Student: How does a binder grip a site made mostly of loops and strands, where valines and phenylalanines lie among polar backbone groups and charged side chains? The target is an Asp23/Gls24 family envelope stress response protein from Allobaculum.

Target sequence: MSNQTSAMKVTDQYGSIVYNRSVFSAIARNVIDESKDVEVAESSKVFHADKLSWIEDGKLYISIPVRLGVNANVTDLCAALQNKIYESIEYMTDYKPESIEIQVVGFIF

Starting minibinder, 88 residues: SSKIEKIMEEVEKLLKKAEKLVEEGKDDKNEEVLEELEKIVNDNKKEIKFAEDFLKMAEIIKKFPIEQQLSLAVSGLEDLLKILEKQQ

Folding the sequences together gives this model.
């Protein structure tokens, strides 16, 4: 397993702000926590808290395993989640994620 | 309770079969697994809590890319087993 850069750095006139990749993971999880018909799949075999986001060649990647409600429109919900996560990360950090994957691994009953 | 135990045995057999198929990369067997899941649920609708939701789940899984269907079915079978265990 290659070690990836663990943080994104923003330089301004006073120095730098360093965003640990856990910041991006936390933003993404919060968006999902506030959303209906979806939950982060923390009990899933594919859930690894330290692998929800990573940085490769200066690009931010996000992949969140989720469970969906059986009555949700899967396509519409997943697209809305991707959009909200992108907007939240860009607003809070000025980074534009390269890729946001919503990995459906199960369902809510 | 004796009925629930028999249903759990059927679900457990199918779960082990599905897990083996995932391990072997046999994506062409997902229809068979989903049909067996549907049969177990349909035959035992009165005993299984959320039976209609499990049937709907099976239909939704069929709409996912073929390479994801078996792992989603495994997740569903694990959930069904958990629900049955709680009903004991």
């Amino acid at each position: 397993m290659s070690n990836q850069t663990s943080a994104m750095k923003v330089t301004d006139q006073y120095g730098s702000i360093v965003y640990n990749r856990s910041v991006f993971s936390a933003i993404a999880r919060n968006v999902i926590d506030e959303s209906k018909d979806v939950e982060v799949a923390e009990s899933s075999k594919v859930f690894h808290a330290d692998k929800l986001s990573w940085i490769e060649d200066g690009k931010l990647y996000i992949s969140i395993p989720v469970r969906l409600g059986v009555n949700a429109n899967v396509t519409d919900l997943c697209a809305a989640l991707q959009n909200k996560i992108y907007e939240s990360i860009e607003y809070m950090t000025d980074y534009k994620p390269e890729s946001i994957e919503i990995q459906v691994v199960g369902f809510i009953f | 309770s004796s009925k629930i135990e028999k249903i759990m045995e059927e679900v457990e057999k199918l779960l082990k079969k599905a897990e083996k198929l995932v391990e072997e990369g046999k994506d062409d067997k997902n229809e068979e697994v989903l049909e067996e899941l549907e049969k177990i649920v349909n035959d035992n609708k009165k005993e299984i809590k959320f039976a209609e939701d499990f049937l709907k789940m099976a239909e939704i899984i069929k709409k996912f890319p073929i390479e994801q269907q078996l792992s989603l079915a495994v997740s569903g079978l694990e959930d069904l087993l958990k629900i049955l265990e709680k009903q004991q």

Tutor: The structures here are modeled, so every effect on binding is a prediction, not a measurement. The binder uses helices 3 and 4 and the loop between them to cover target V70, V104, V105, F107 and F109, with polar links to target R67, N71 and the V105 backbone.

Student: What happens with F54G, I61M, F64Y and D79G? In the binder, F54 touches target F109, I61 target F107 and F64 target V104, while D79 meets target R67 and F109.

Tutor: This mutant ranks far worse than the starting design, with no reliable bound pose. The glycines remove a ring and a salt bridge partner and may loosen both helices, but no substitution can be blamed alone.

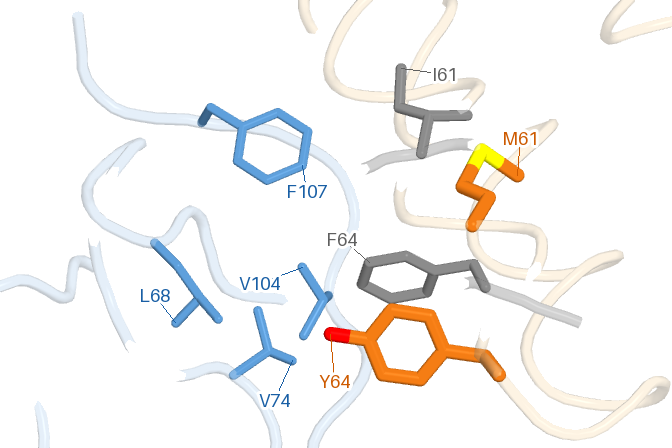
Binder F64Y and I61M near target V74, V104 and F107, with old side chains gray, new ones orange and target residues blue. These views use one predicted model apiece and draw its polar contacts as dashes; only those that persist from model to model count as bonds in the text.

Student: And F54L, L72M, E78I and D79E? Alongside F54 and D79, this changes L72, which lies against target V104, V105 and F107, and E78, which has no steady partner.

Tutor: It underperforms in silico. L54 still meets target F109, but M72 loses target V104, and binder I60 loses target V70. E79 gives up the salt bridge to target R67 and sits near target E39, where like charges may repel.

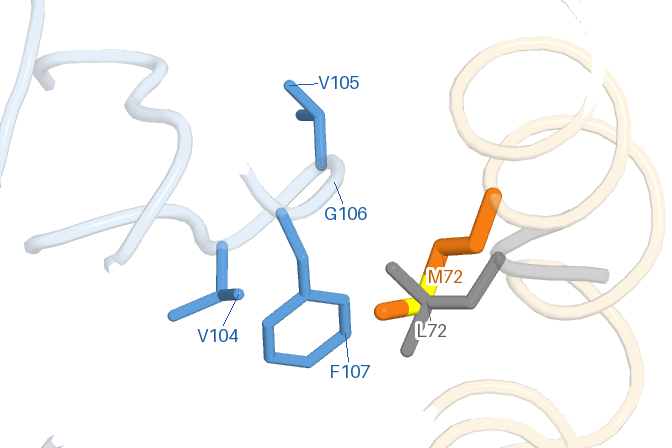
Binder L72M beside target V104, V105 and F107.

Student: What about F50G, F54L, E78K and I83P? F50, in a loop, and I83, in helix 4, only graze target F109, the ring that F54 rests against.

Tutor: The ranking is much worse. L54 keeps that contact, while G50, K78 and P83 have no lasting partner. Proline may disrupt helix 4, and glycine may make the loop too flexible.

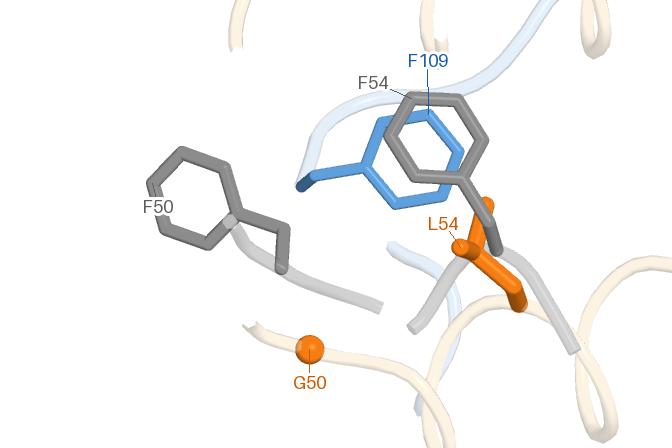
Binder F54L and F50G with target F109.

Student: In helix 3, D53 touches target V70 and F109, and M57 touches target F107 and F109. How do D53E and M57F fare?

Tutor: They underperform heavily in silico, and the binder cannot be placed with confidence. Both side chains grow, and a rigid ring may not fit where methionine can bend.

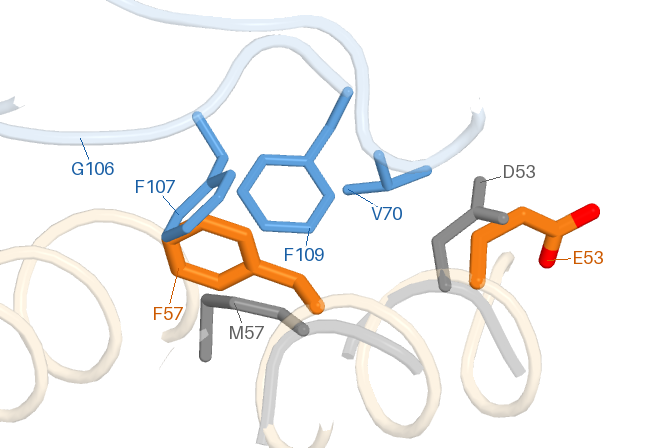
Binder M57F and D53E, overlaid on the earlier pose, with target V70, F107 and F109.

Student: Suppose the substitutions are N30S and S75T. N30, in helix 2, makes no steady contact, and S75, in helix 4, hydrogen bonds to the backbone of target V105.

Tutor: That mutant ranks better and becomes the parent, the design that further mutants are built on and compared with. T75 keeps the hydrogen bond, and S30 stays off the target. Threonine's methyl group might steady the hydroxyl, but the contacts do not explain the gain.

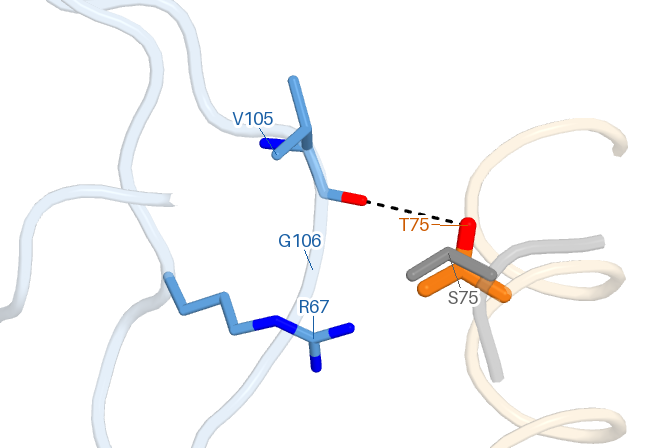
Binder S75T near target R67, V105 and G106.

Student: In this parent, F50 contacts target F109, I61 target F107, F64 target V74 and V104, and L72 target V104 and V105. What comes of F50L, I61A, F64Y and L72M?

Tutor: A far worse rank, and no dependable pose. Alanine may leave target F107 poorly covered, and tyrosine brings a hydroxyl toward nonpolar valines, though either cause is a guess.

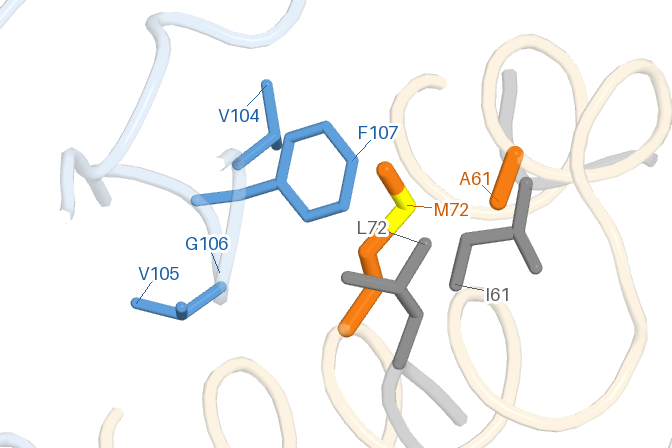
Binder L72M and I61A, overlaid on the earlier pose, with target V104, V105 and F107.

Student: How about I60V with L72F? I60 lies against target V70 and F107, and L72 against target V104 and V105.

Tutor: The pair underperforms by a wide margin in silico, leaving the pose uncertain. Valine shortens the reach from helix 3, while phenylalanine may crowd the target's valines.

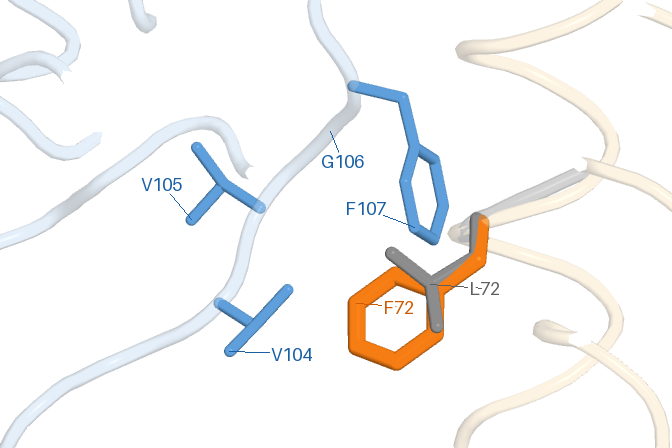
Binder L72F, overlaid on the earlier pose, beside target V104, V105 and F107.

Student: Take F50L, D53S, F54W and I61V. The first three positions surround target F109, with D53 also touching target V70, and I61 meets target F107.

Tutor: This ranks far below the parent. L50, W54 and V61 keep their partners, but S53 only brushes its two. Reshaping three neighbors of target F109 at once may spoil the fit even though contact persists.

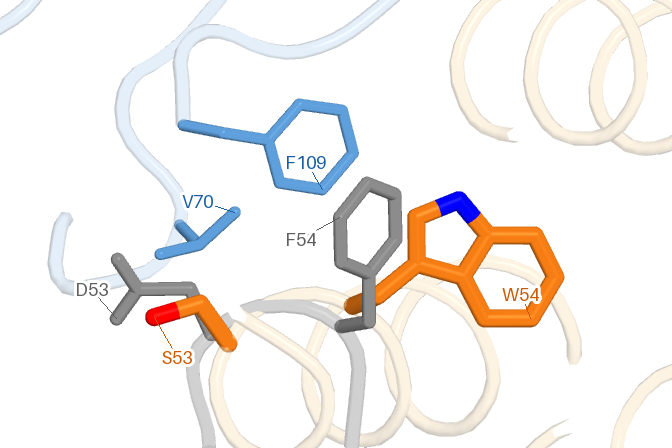
Binder D53S and F54W with target V70 and F109.

Student: What do K56Y, I60L, F64W and T75L do? K56 touches target V70 and hydrogen bonds to target N71, T75 bonds to the target V105 backbone, and I60 and F64 together cover target V70, F107, V74 and V104.

Tutor: In silico the mutant underperforms badly, and no convincing complex emerges. Leucine cannot make threonine's side-chain hydrogen bond, and the two bulky rings may be hard to accommodate.

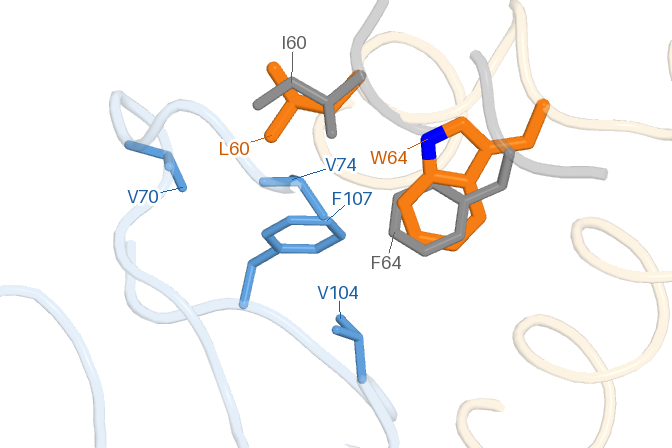
Binder F64W and I60L among target V70, V74, V104 and F107.

Student: And D53L with M57Y, at the positions that share target F109 and touch target V70 and F107 respectively?

Tutor: They rank far worse, again without a trustworthy pose. A ring at 57 may be too bulky, although the loss of aspartate at 53 could also matter.

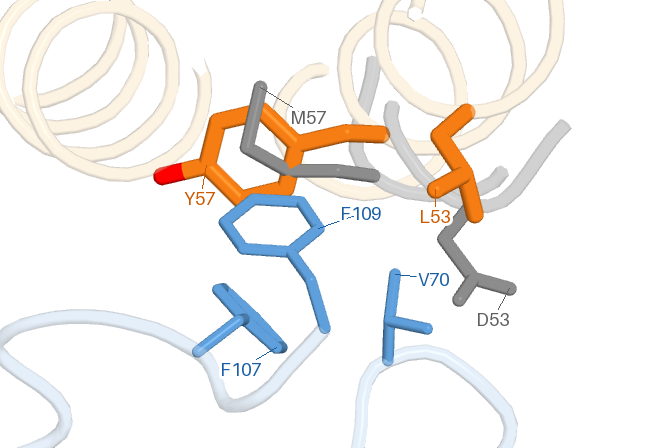
Binder M57Y and D53L near target V70, F107 and F109.

Student: What if D53S and I61V come by themselves, trimming the side chains that meet target V70, F109 and F107?

Tutor: The mutant ranks about level with the parent, which stays in place. S53 touches target F109 but not V70, and V61 still reaches target F107. Since this pair is tolerated, its earlier setback probably involves F50L, F54W or the way they combine with it.

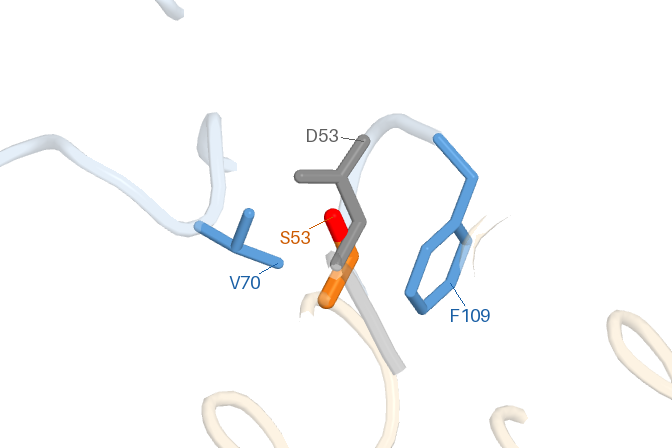
Binder D53S beside target V70 and F109.

Student: Consider M57Y and L72W. M57 rests on target F107 and F109, and L72 on target V104 and V105.

Tutor: Together they rank much worse, and the binding arrangement is unresolved. Every mutant with an aromatic residue at 57 or 72 shares this result, which suggests limited room, though none tests a ring alone.

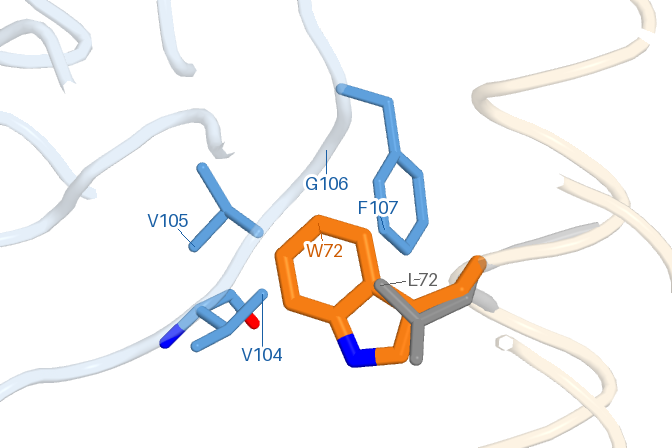
Binder L72W, overlaid on the earlier pose, with target V104, V105 and F107.

Student: What about E9K, F54L, I60Q and S71D? E9 in helix 1 and S71 in helix 4 lack steady partners, F54 touches target F109, and I60 touches target V70 and F107.

Tutor: This mutant outperforms the parent in silico, and all four substitutions carry forward. Q60 still lies against target F107 and now hydrogen bonds to the backbone of target V70 and A72. L54 retains target F109, while K9 and D71 make no stable contact. Glutamine plausibly suits this spot because its amide satisfies the loop backbone while its carbons cover a ring, but its share of the gain is not isolated.

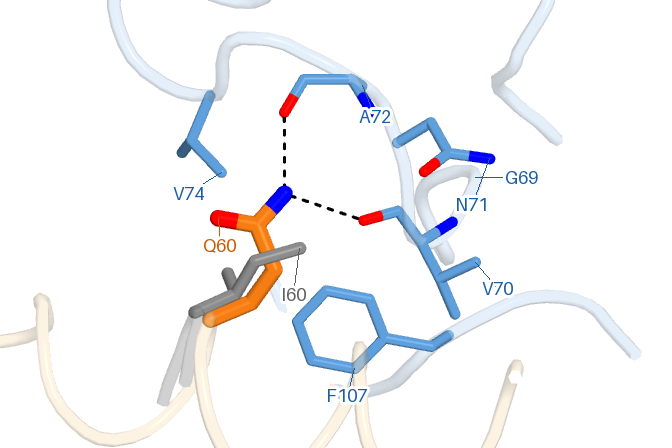
Binder I60Q with target V70, N71, A72 and F107.

Student: From there, how do L54F and Q60R fare? They alter the contact with target F109 and the residue bonded to that loop backbone.

Tutor: They rank far worse. F54 touches target F109, and R60 keeps both backbone bonds but trades target F107 for N71. Binder K56 loses target V70 and N71, and F64 loses target V104, despite new contacts from binder M57, L72 and L80. The longer, positive arginine may displace the nearby lysine, so those backbone bonds alone seem insufficient.

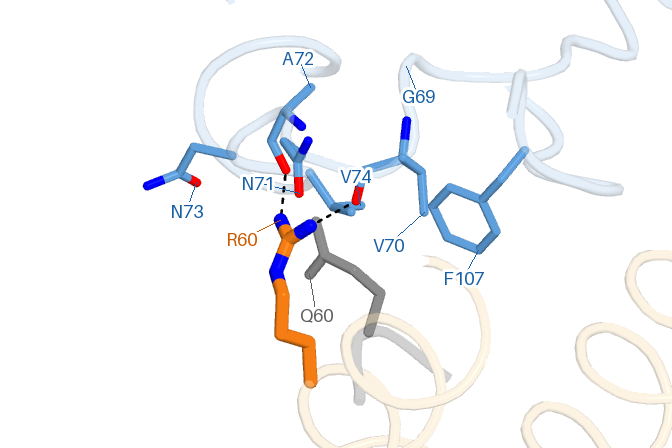
Binder Q60R near target V70, N71, A72 and F107.

Student: And K56L with E78D? K56 holds target V70 and N71, and in this parent E78 forms a salt bridge with target K45.

Tutor: The mutant underperforms sharply in silico. L56 only skims its partners, and D78 loses the bridge. Binder F50 and L54 slip off target F109 and D53 off target V70, although binder L72 and L80 gain contacts. Leucine's lack of a side-chain donor and aspartate's shorter reach probably release two polar anchors together.

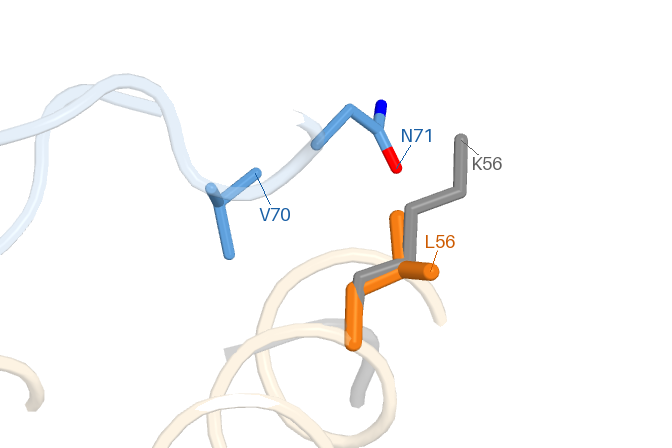
Binder K56L beside target V70 and N71.

Student: F64 now spans target V74, V104 and F107, and L72 covers target V104 and V105. What follows from F64M and L72A?

Tutor: A much worse ranking. M64 keeps only target V104, and A72 has no steady contact. Binder I83 also loses target F109, while K56 adds packing against target N71. The smaller side chains likely leave the nonpolar patch underfilled.

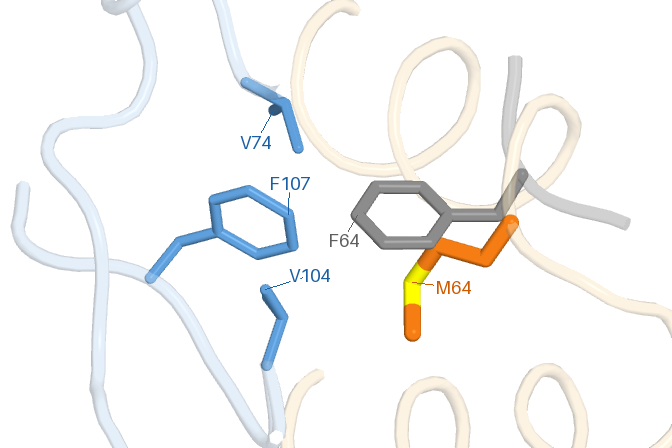
Binder F64M with target V74, V104 and F107.

Student: How do K56Q and L72T compare, given that K56 meets target V70 and N71, and L72 target V104 and V105?

Tutor: They fall far behind the parent in silico. Q56 has no lasting partner, and T72 scarcely reaches target V105. Binder F64 loses target V74, and T75 loses its backbone hydrogen bond. Both replacements may be too short to keep the helices seated.

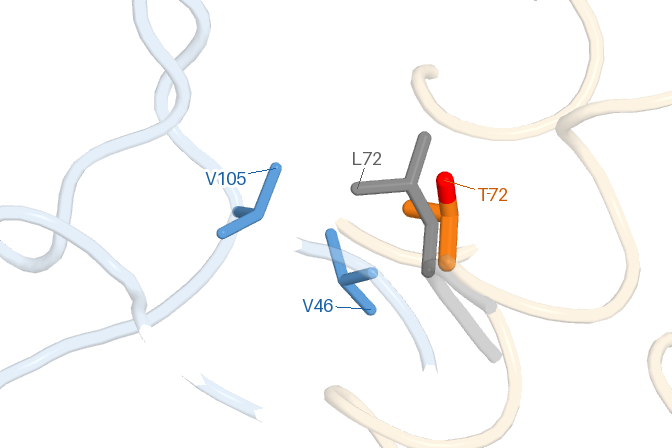
Binder L72T, with the old binder overlaid on the new pose, near target V46 and V105.

Student: What of F50Y, K56E, F64V and D79E? F50 touches target F109, K56 target V70 and N71, F64 target V74, V104 and F107, and D79 target R67 and F109.

Tutor: This one ranks worse. Y50 keeps target F109, E56 touches target N71 without the hydrogen bond, and V64 retains only target V74. E79 loses the bridge to target R67, but touches target G106 and F109 and bonds to the target F107 backbone. Binder Q60 loses both backbone bonds, and M57 loses target F109. Fresh packing by M57, Q60 and T75 apparently does not compensate.

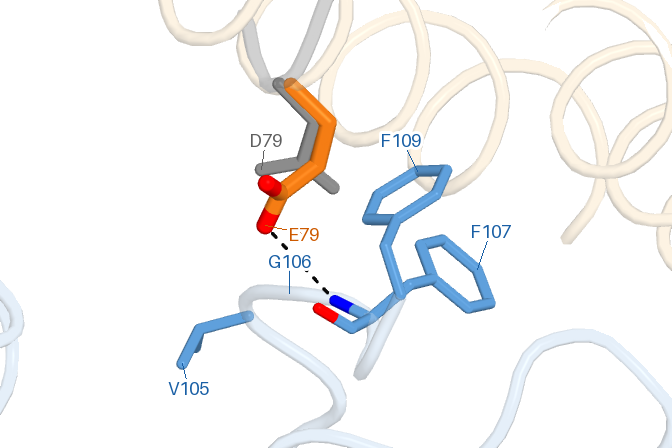
Binder D79E, with the old binder overlaid on the new pose, near target G106, F107 and F109.

Student: Which design is best overall?

Tutor: The one carrying E9K, N30S, F54L, I60Q, S71D and S75T. It ranks far better than the start, and its interface is predicted with confidence.

Final sequence: SSKIEKIMKEVEKLLKKAEKLVEEGKDDKSEEVLEELEKIVNDNKKEIKFAEDLLKMAEQIKKFPIEQQLDLAVTGLEDLLKILEKQQ

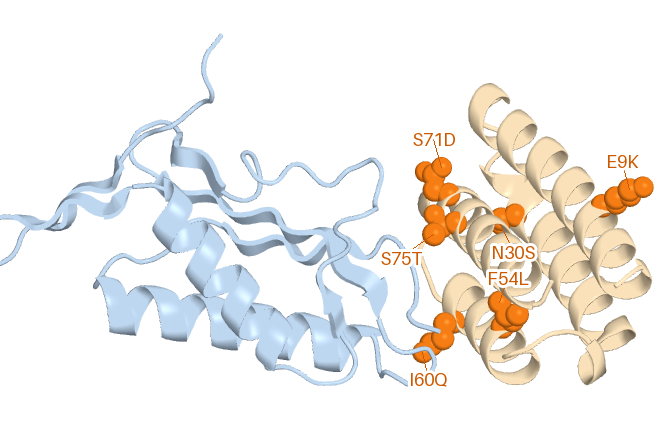
The whole final complex, with the target pale blue, the binder pale orange and side chains that differ from the start as orange spheres.

Student: So what does this target want from a binder?

Tutor: The predictions favor closely fitted nonpolar side chains bordered by polar anchors. Binder M57 and I61 cover target F107, while F50, L54, M57 and I83 surround target F109. F64 and L72 cover target V74, V104 and V105 between them. There is some latitude: leucine and phenylalanine both make the contact at 54, and serine at 53 is tolerated together with valine at 61.

For the anchors, they favor glutamine at 60 for the backbone of target V70 and A72, lysine at 56 for target N71, and a small hydroxyl side chain such as threonine at 75 for the target V105 backbone. Binder E78 and D79 supply acids of suitable length for target K45 and R67.

They disfavor mutants with aromatic rings at 57 or 72, smaller side chains at 64 or 72, arginine at 60, a replacement for K56, or glycine or proline in the contact helices. Because the substitutions always come in groups, each preference for a single position remains an inference.